# Reading a nanobody interface with a ubiquitin-like domain

The target, a ubiquitin-like domain-containing protein: MSGENESGSPSAERNEAPAGGEHLNIKVTDNNNEVFFKIKRSTKLEKLMTAFCERQGKNVDSVRFLFEGQRVQKTDTPDSLEMTDGDTLEVHQEQVGGGSC

The starting binder, a nanobody (VHH): QVQLVESGGGLVQPGGSLRLSCAASGFTSDDYLEGWFRQDPGKEREFVAALLSDDSLSAYADSVKGRFTISRDNAKNTLYLQMNNPKPEDTAVYYCARGELGKGKGPSGSNQYWGQGTQVTVSS

Predicted structure:
Amino acid sequence: MSGENESGSPSAERNEAPAGGEHLNIKVTDNNNEVFFKIKRSTKLEKLMTAFCERQGKNVDSVRFLFEGQRVQKTDTPDSLEMTDGDTLEVHQEQVGGGSC
Amino acid sequence: QVQLVESGGGLVQPGGSLRLSCAASGFTSDDYLEGWFRQDPGKEREFVAALLSDDSLSAYADSVKGRFTISRDNAKNTLYLQMNNPKPEDTAVYYCARGELGKGKGPSGSNQYWGQGTQVTVSS
């Protein structure tokens, strides 16, 4: 009689809501500067992207924001991307006809 | 008529504190980004801090994080920059700016409004 393997317990869900963690600190970098944002976890990242571009004098349509290599959509939130405090967004110049679309 | 008026600038010693104010009037939008920029003569204008109108987003340049705090008094329609532990490199003209988000399709802040600037000098 062979023993059974212990098989995968499901990952425990987080039981704790971070009461003071409604805002996240997110770094945004574009080669020249790092800007640190504090944003509510439920806020559309469109607001952050617009704020960065308007304050940096960039057209929001001329750049793309990446989180861990994934393009950030305007409707994404820190929660939808499962971001945590201290995460980084990278800003890259949008390449017309040069990138994969 | 829209207007941004800065005040509170002046001379401060390193390690002290100073609070800048920016009173806004004439704006009718409820979806905007307000912030502070600074510029020394002969240098580029540098982002300092920003705050979204509903407080869901704030931002700080790396050079000021942990020392400066942006806040706002909605009843007075006034934006503040609390400058704690200022350093000589913080010496600049500080400008208040407001960007209207509902119509901001310009490539370089075409819906952005600026105050006149207030000088902050940090010296021992």

Residues are numbered sequentially along each chain, not by an antibody scheme. All structures and binding changes here come from computation, and none is measured in the lab.

The site has two parts. One is a stretch of target strand from E34 to K40, with H23 and the loop residue T43 nearby. The other is a helical face carrying K47, L48, T50, A51, E54 and R55.

In the starting model, binder S56, S58 and Y60 form backbone hydrogen bonds with target K40, K38 and F36, respectively. Binder L57 lies between strand and helix, against target F37, I39 and L48. On the helix, binder D31 forms a salt bridge with K47, while binder L33, F37 and F47 rest against R55. Note that each chain has its own F37.

Each variant is compared with its parent, the best design up to that point.

## 1. N111->Y

If N111->Y is introduced into the binder, binding to the target is predicted to weaken. In the parent, this CDR3 asparagine has no stable contact with the target. Tyrosine offers a larger, aromatic surface, but the variant cannot be placed reliably on the target, so contacts do not explain the loss. The starting design remains the parent.

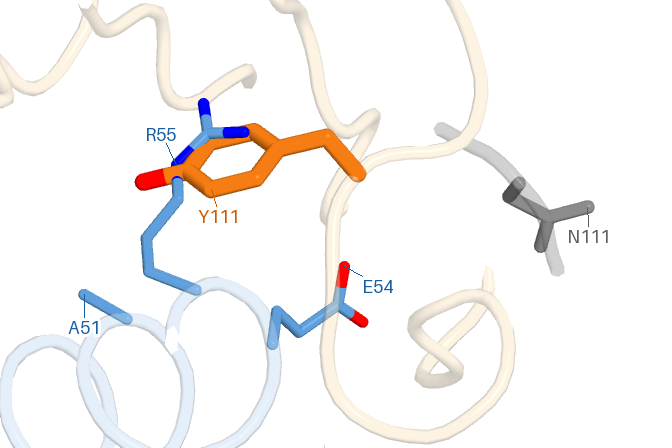
N111->Y with the variant laid onto the parent's pose, showing the old side chain in gray, the new one in orange and target A51, E54 and R55 in blue. Each close-up shows one of several predicted models, with close polar atoms joined by dashes; the text counts only contacts that most of the models share.

## 2. S56->P

The predicted outcome for S56->P, with the parent as the point of comparison, is a large loss. S56, in CDR2, pairs its backbone with that of target K40 and lies against K40 and T43. Proline has no amide hydrogen and restricts backbone shape, so it may disrupt this pairing, although the variant gives no dependable structure to check. Serine stays.

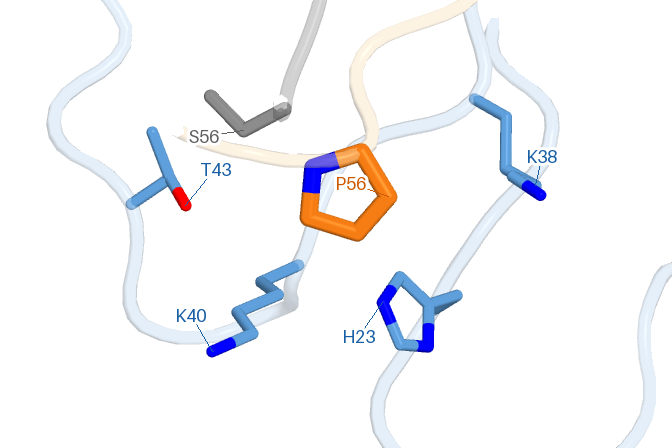
S56->P beside target H23, K38, K40 and T43.

## 3. G99->L

The modelled interaction made by the G99->L variant gains strength over the parent. Glycine at this CDR3 position only grazes target E54 and R55, whereas leucine packs against E54. Glutamate has a short hydrocarbon stem beneath its charge, and leucine probably helps by covering surface that glycine cannot reach. G99->L is carried forward.

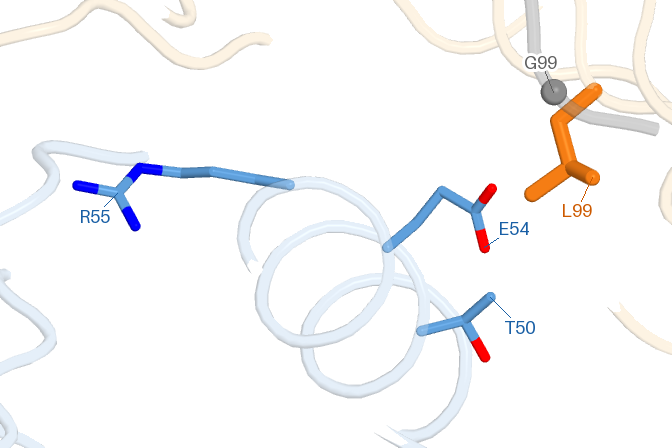
G99->L with target T50, E54 and R55.

## 4. L57->F

L57->F is predicted to destabilize the complex severely. In the parent, this CDR2 leucine nestles among target F37, I39, K47 and L48, a largely nonpolar patch. Phenylalanine is also nonpolar, but its rigid ring may be too bulky for the space. That remains an inference, since the variant's placement is uncertain. The substitution is dropped.

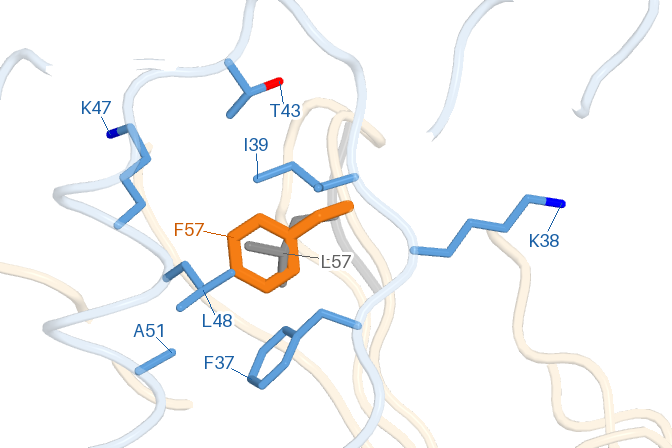
L57->F among target F37, I39, K47, L48 and their neighbours.

## 5. L57->E

Predicted affinity after L57->E is about unchanged. Glutamate keeps leucine's contact with target I39 but leaves target F37, K47 and L48. It lies instead against K40 and T43, hydrogen bonding to T43 and to the K40 backbone.

The surroundings adjust. Binder S56 loses its backbone bond and packing with K40 and its hydrogen bond to T43. Meanwhile binder L33 gains contact with target K47 and T50, and binder F37 with target R55. The gains appear to offset the losses, so a similar outcome can conceal a different set of contacts. The parent keeps L57.

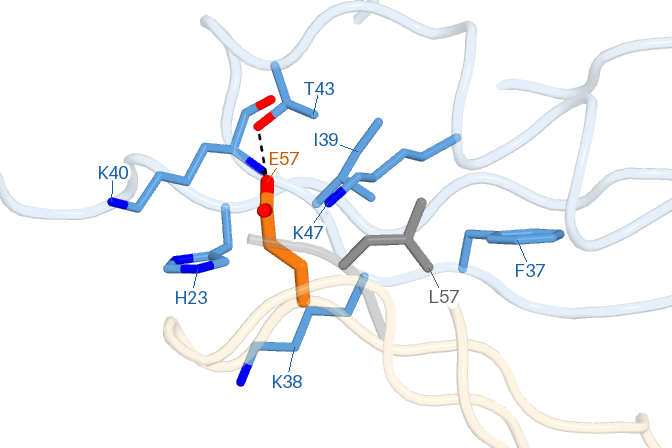
L57->E with target residues including F37, I39, K40 and T43.

## 6. L57->Q

If L57->Q is introduced, binding is expected to weaken sharply. Glutamine brings a polar amide to the spot where leucine meets target F37, I39, K47 and L48, and no reliable bound arrangement emerges. Perhaps it gives up nonpolar packing without finding the compensating bonds that glutamate makes. Polarity alone cannot be the explanation, because glutamate is tolerated. The parent is unchanged.

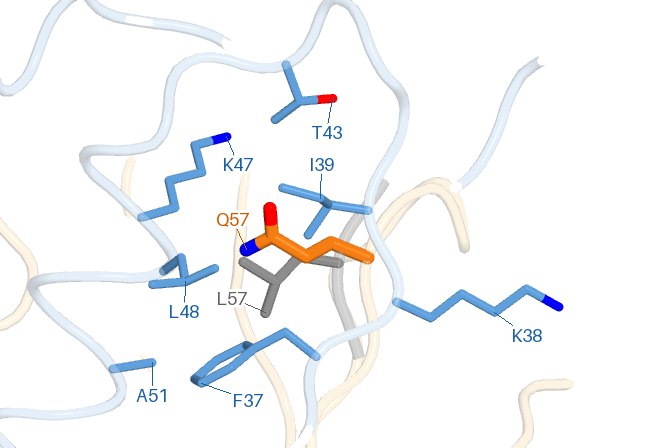
L57->Q among target F37, I39, K47, L48 and their neighbours.

## 7. L101->F

Set against the parent, the computed outcome for L101->F is a wash. This CDR3 leucine only brushes target K47 and T50, and phenylalanine settles more fully against both. The closer contact brings no clear benefit, a reminder that more packing in a model need not improve the prediction. L101 is retained.

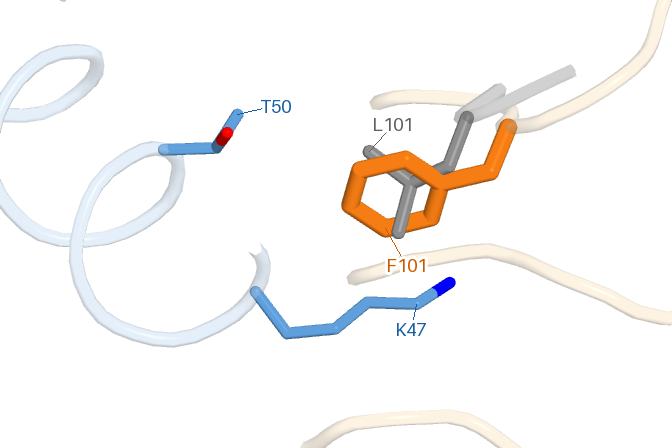
L101->F next to target K47 and T50.

## 8. S56->A

The modelled interaction made by the S56->A variant loses strength against the parent. Alanine preserves the backbone bond to target K40 and the packing against K40 and T43. What it lacks is serine's hydroxyl, and the parent's hydrogen bond to T43 disappears with it. That bond is the likeliest source of the difference. Serine stays.

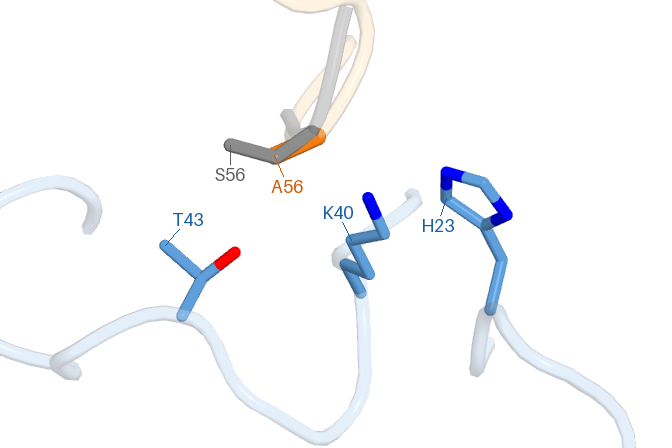
S56->A beside target H23, K40 and T43.

## 9. L57->M

L57->M is predicted to stabilize the complex. Methionine touches the same target residues as leucine: F37, I39, K47 and L48. Elsewhere, binder F37 gains contact with target R55.

Methionine is nonpolar, unbranched and flexible, so it may fit this patch more closely than leucine, without the bulk of phenylalanine or the polar tip of glutamine. L57->M joins G99->L in the parent.

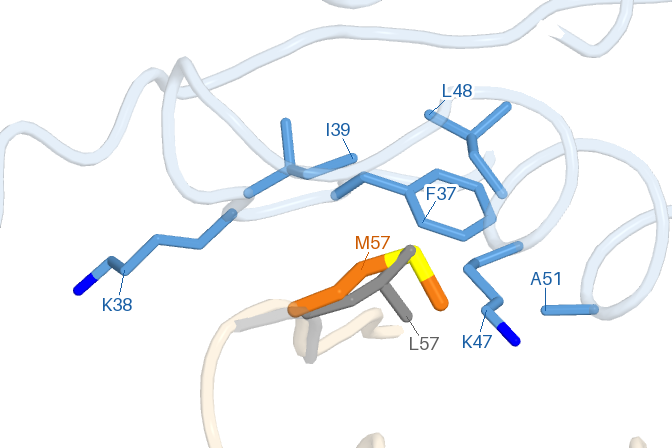
L57->M among target F37, K38, I39, K47, L48 and A51.

## 10. D55->N

Computed affinity after D55->N stays about the same. Both aspartate and asparagine at this CDR2 position make only glancing contact with target H23. The substitution removes a charge while nearly preserving shape, which suggests that the charge matters little here. It is not carried forward.

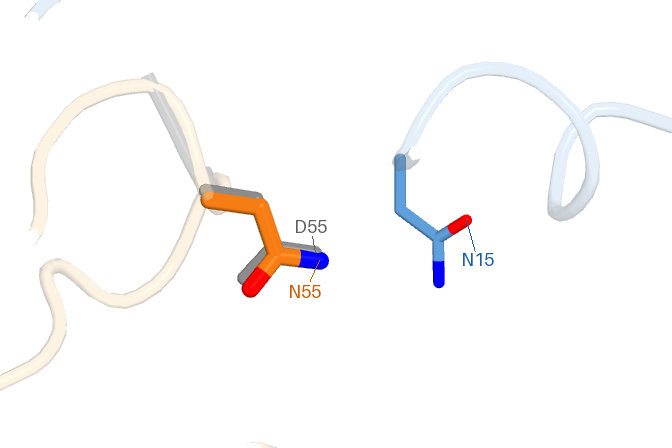
D55->N shown with target N15.

## 11. L52->F

If L52->F is introduced, binding is predicted to weaken greatly. L52, in CDR2, rests on target K47, and phenylalanine reaches A51 as well. However, K47 loses its salt bridge with binder D31 and pairs with binder D54 instead. Binder S56 also loses its packing against target K40 and its hydrogen bond to T43.

The larger ring seems to win its extra contact by disturbing more valuable ones nearby, including the bond implicated by S56->A. The parent keeps L52.

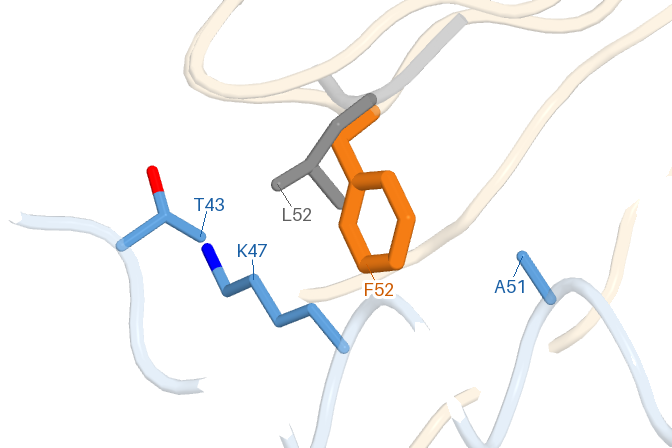
L52->F with target T43, K47 and A51.

## 12. L99->M

Relative to the parent, the predicted outcome for L99->M is neither a gain nor a loss. Methionine maintains leucine's packing against target E54 and extends to T50. Either nonpolar side chain apparently supplies the coverage that glycine lacks, and the longer reach adds little. Leucine is retained.

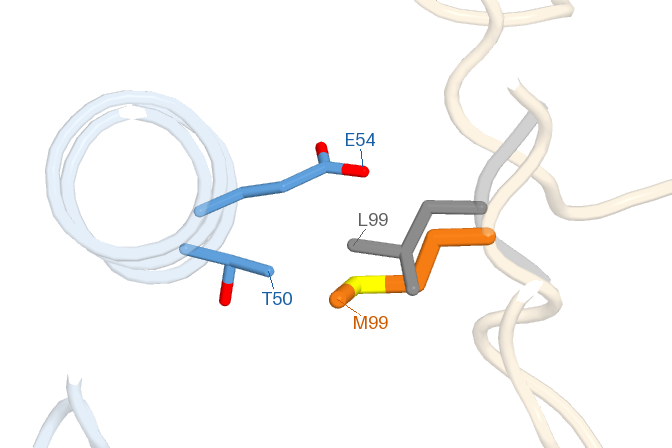
L99->M next to target T50 and E54.

## 13. L101->G

The L101->G variant makes a weaker modelled interaction than the parent. Leucine's light touch on target K47 and T50 is gone, and glycine makes no lasting contact in its place. Since phenylalanine is tolerated, the position seems to need some side-chain bulk. Glycine may also loosen CDR3, an effect that contacts alone cannot establish. L101 stays.

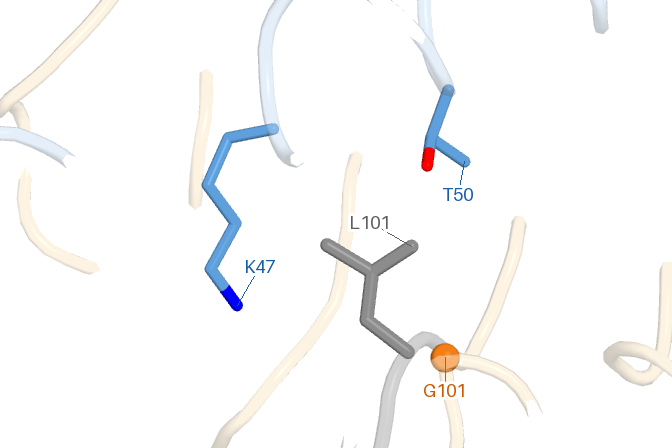
L101->G next to target K47 and T50.

## 14. S56->Q

S56->Q is expected to destabilize the complex. Glutamine keeps the backbone bond to target K40 but loses serine's packing against K40 and its hydrogen bond to T43. Although glutamine can form hydrogen bonds, its polar group probably sits too far from the backbone to replace the hydroxyl. This agrees with the alanine result, and serine is kept.

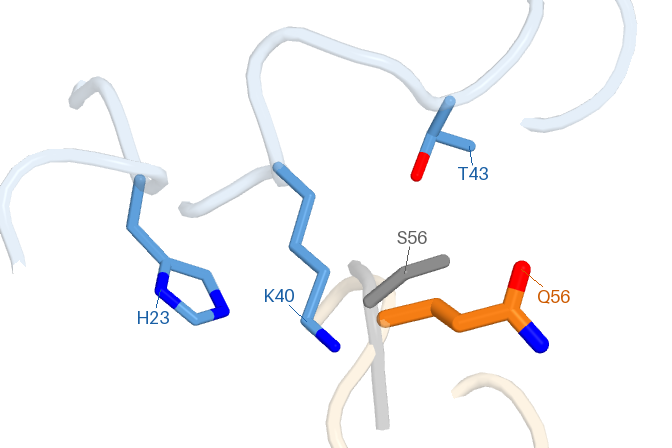
S56->Q beside target H23, K40 and T43.

## 15. N111->Y

Predicted affinity after N111->Y is greatly improved. Asparagine has no persistent target contact, while tyrosine packs against target E54, the residue that binder L99 also covers.

The same substitution is unfavorable in the starting design, which differs from the present parent only at positions 57 and 99. L99 may help form a surface around E54 that the ring completes, or M57 may steady the overall pose, but no variant separates these possibilities. A substitution's value can thus depend on the sequence around it. N111->Y is carried forward.

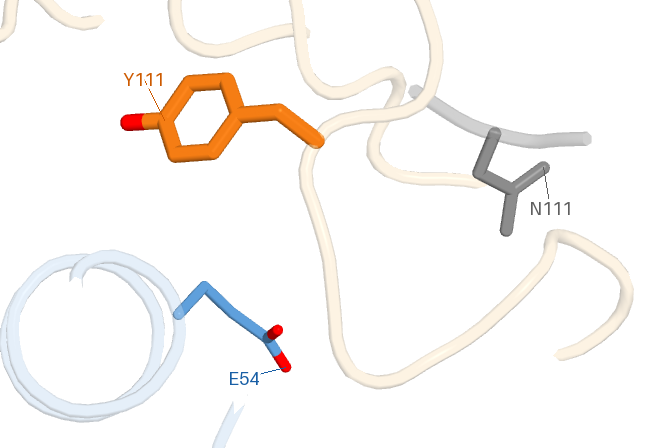
N111->Y with target E54, the old binder laid onto the new pose.

## 16. G109->K

If G109->K is introduced, binding is expected to stay about the same. This CDR3 position hydrogen bonds to target E54 through its backbone, whether it holds glycine or lysine. The added positive charge forms no salt bridge with E54 in the model, so the side chain appears to contribute little. Glycine is retained.

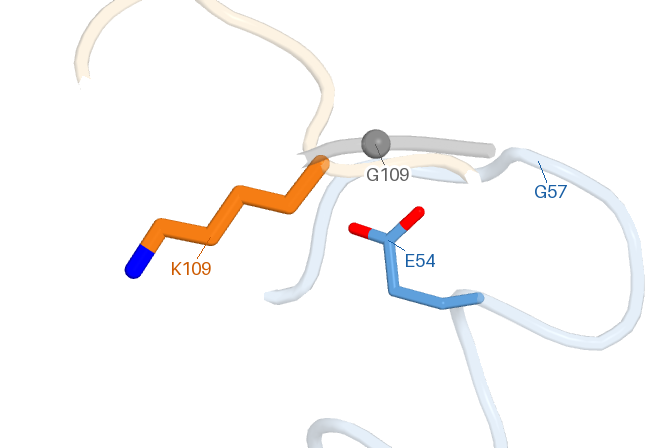
G109->K with target E54 and G57.

## The resulting design

The best design combines L57->M, G99->L and N111->Y. Its interface is modelled with confidence, and it is predicted to bind far better than the starting nanobody.

Its sequence: QVQLVESGGGLVQPGGSLRLSCAASGFTSDDYLEGWFRQDPGKEREFVAALLSDDSMSAYADSVKGRFTISRDNAKNTLYLQMNNPKPEDTAVYYCARLELGKGKGPSGSYQYWGQGTQVTVSS

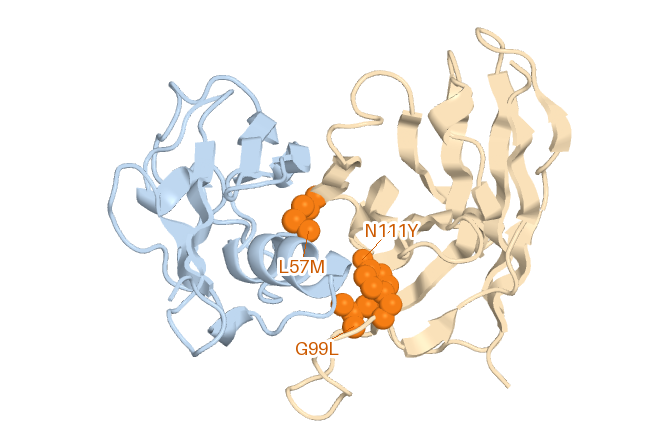
The final complex, with the target in pale blue, the binder in pale orange and the substituted side chains M57, L99 and Y111 as orange spheres.

## What this target wants from a binder

Along the target strand, the predictions favor backbone pairing through binder S56, S58, Y60 and D62. Position 56 does best with serine, whose small polar side chain can bond to target T43. Alanine, glutamine and especially proline fare worse.

Between strand and helix, they favor a flexible nonpolar side chain at binder position 57, with methionine ahead of leucine. Glutamate matches leucine through different contacts, while phenylalanine and glutamine are strongly disfavored. Nearby, binder L52 and the D31 salt bridge hold target K47, and phenylalanine at 52 is best avoided.

On the helix, the predictions reward packing around target E54, with leucine or methionine at binder position 99 and, once L99 and M57 are present, tyrosine at 111. The backbones of binder G109 and S110 add hydrogen bonds to E54, while binder F37 and F47 cover target R55. Removing the charge at binder position 55 or adding one at 109 brings no predicted benefit, and position 101 does better with a bulky nonpolar side chain than with glycine.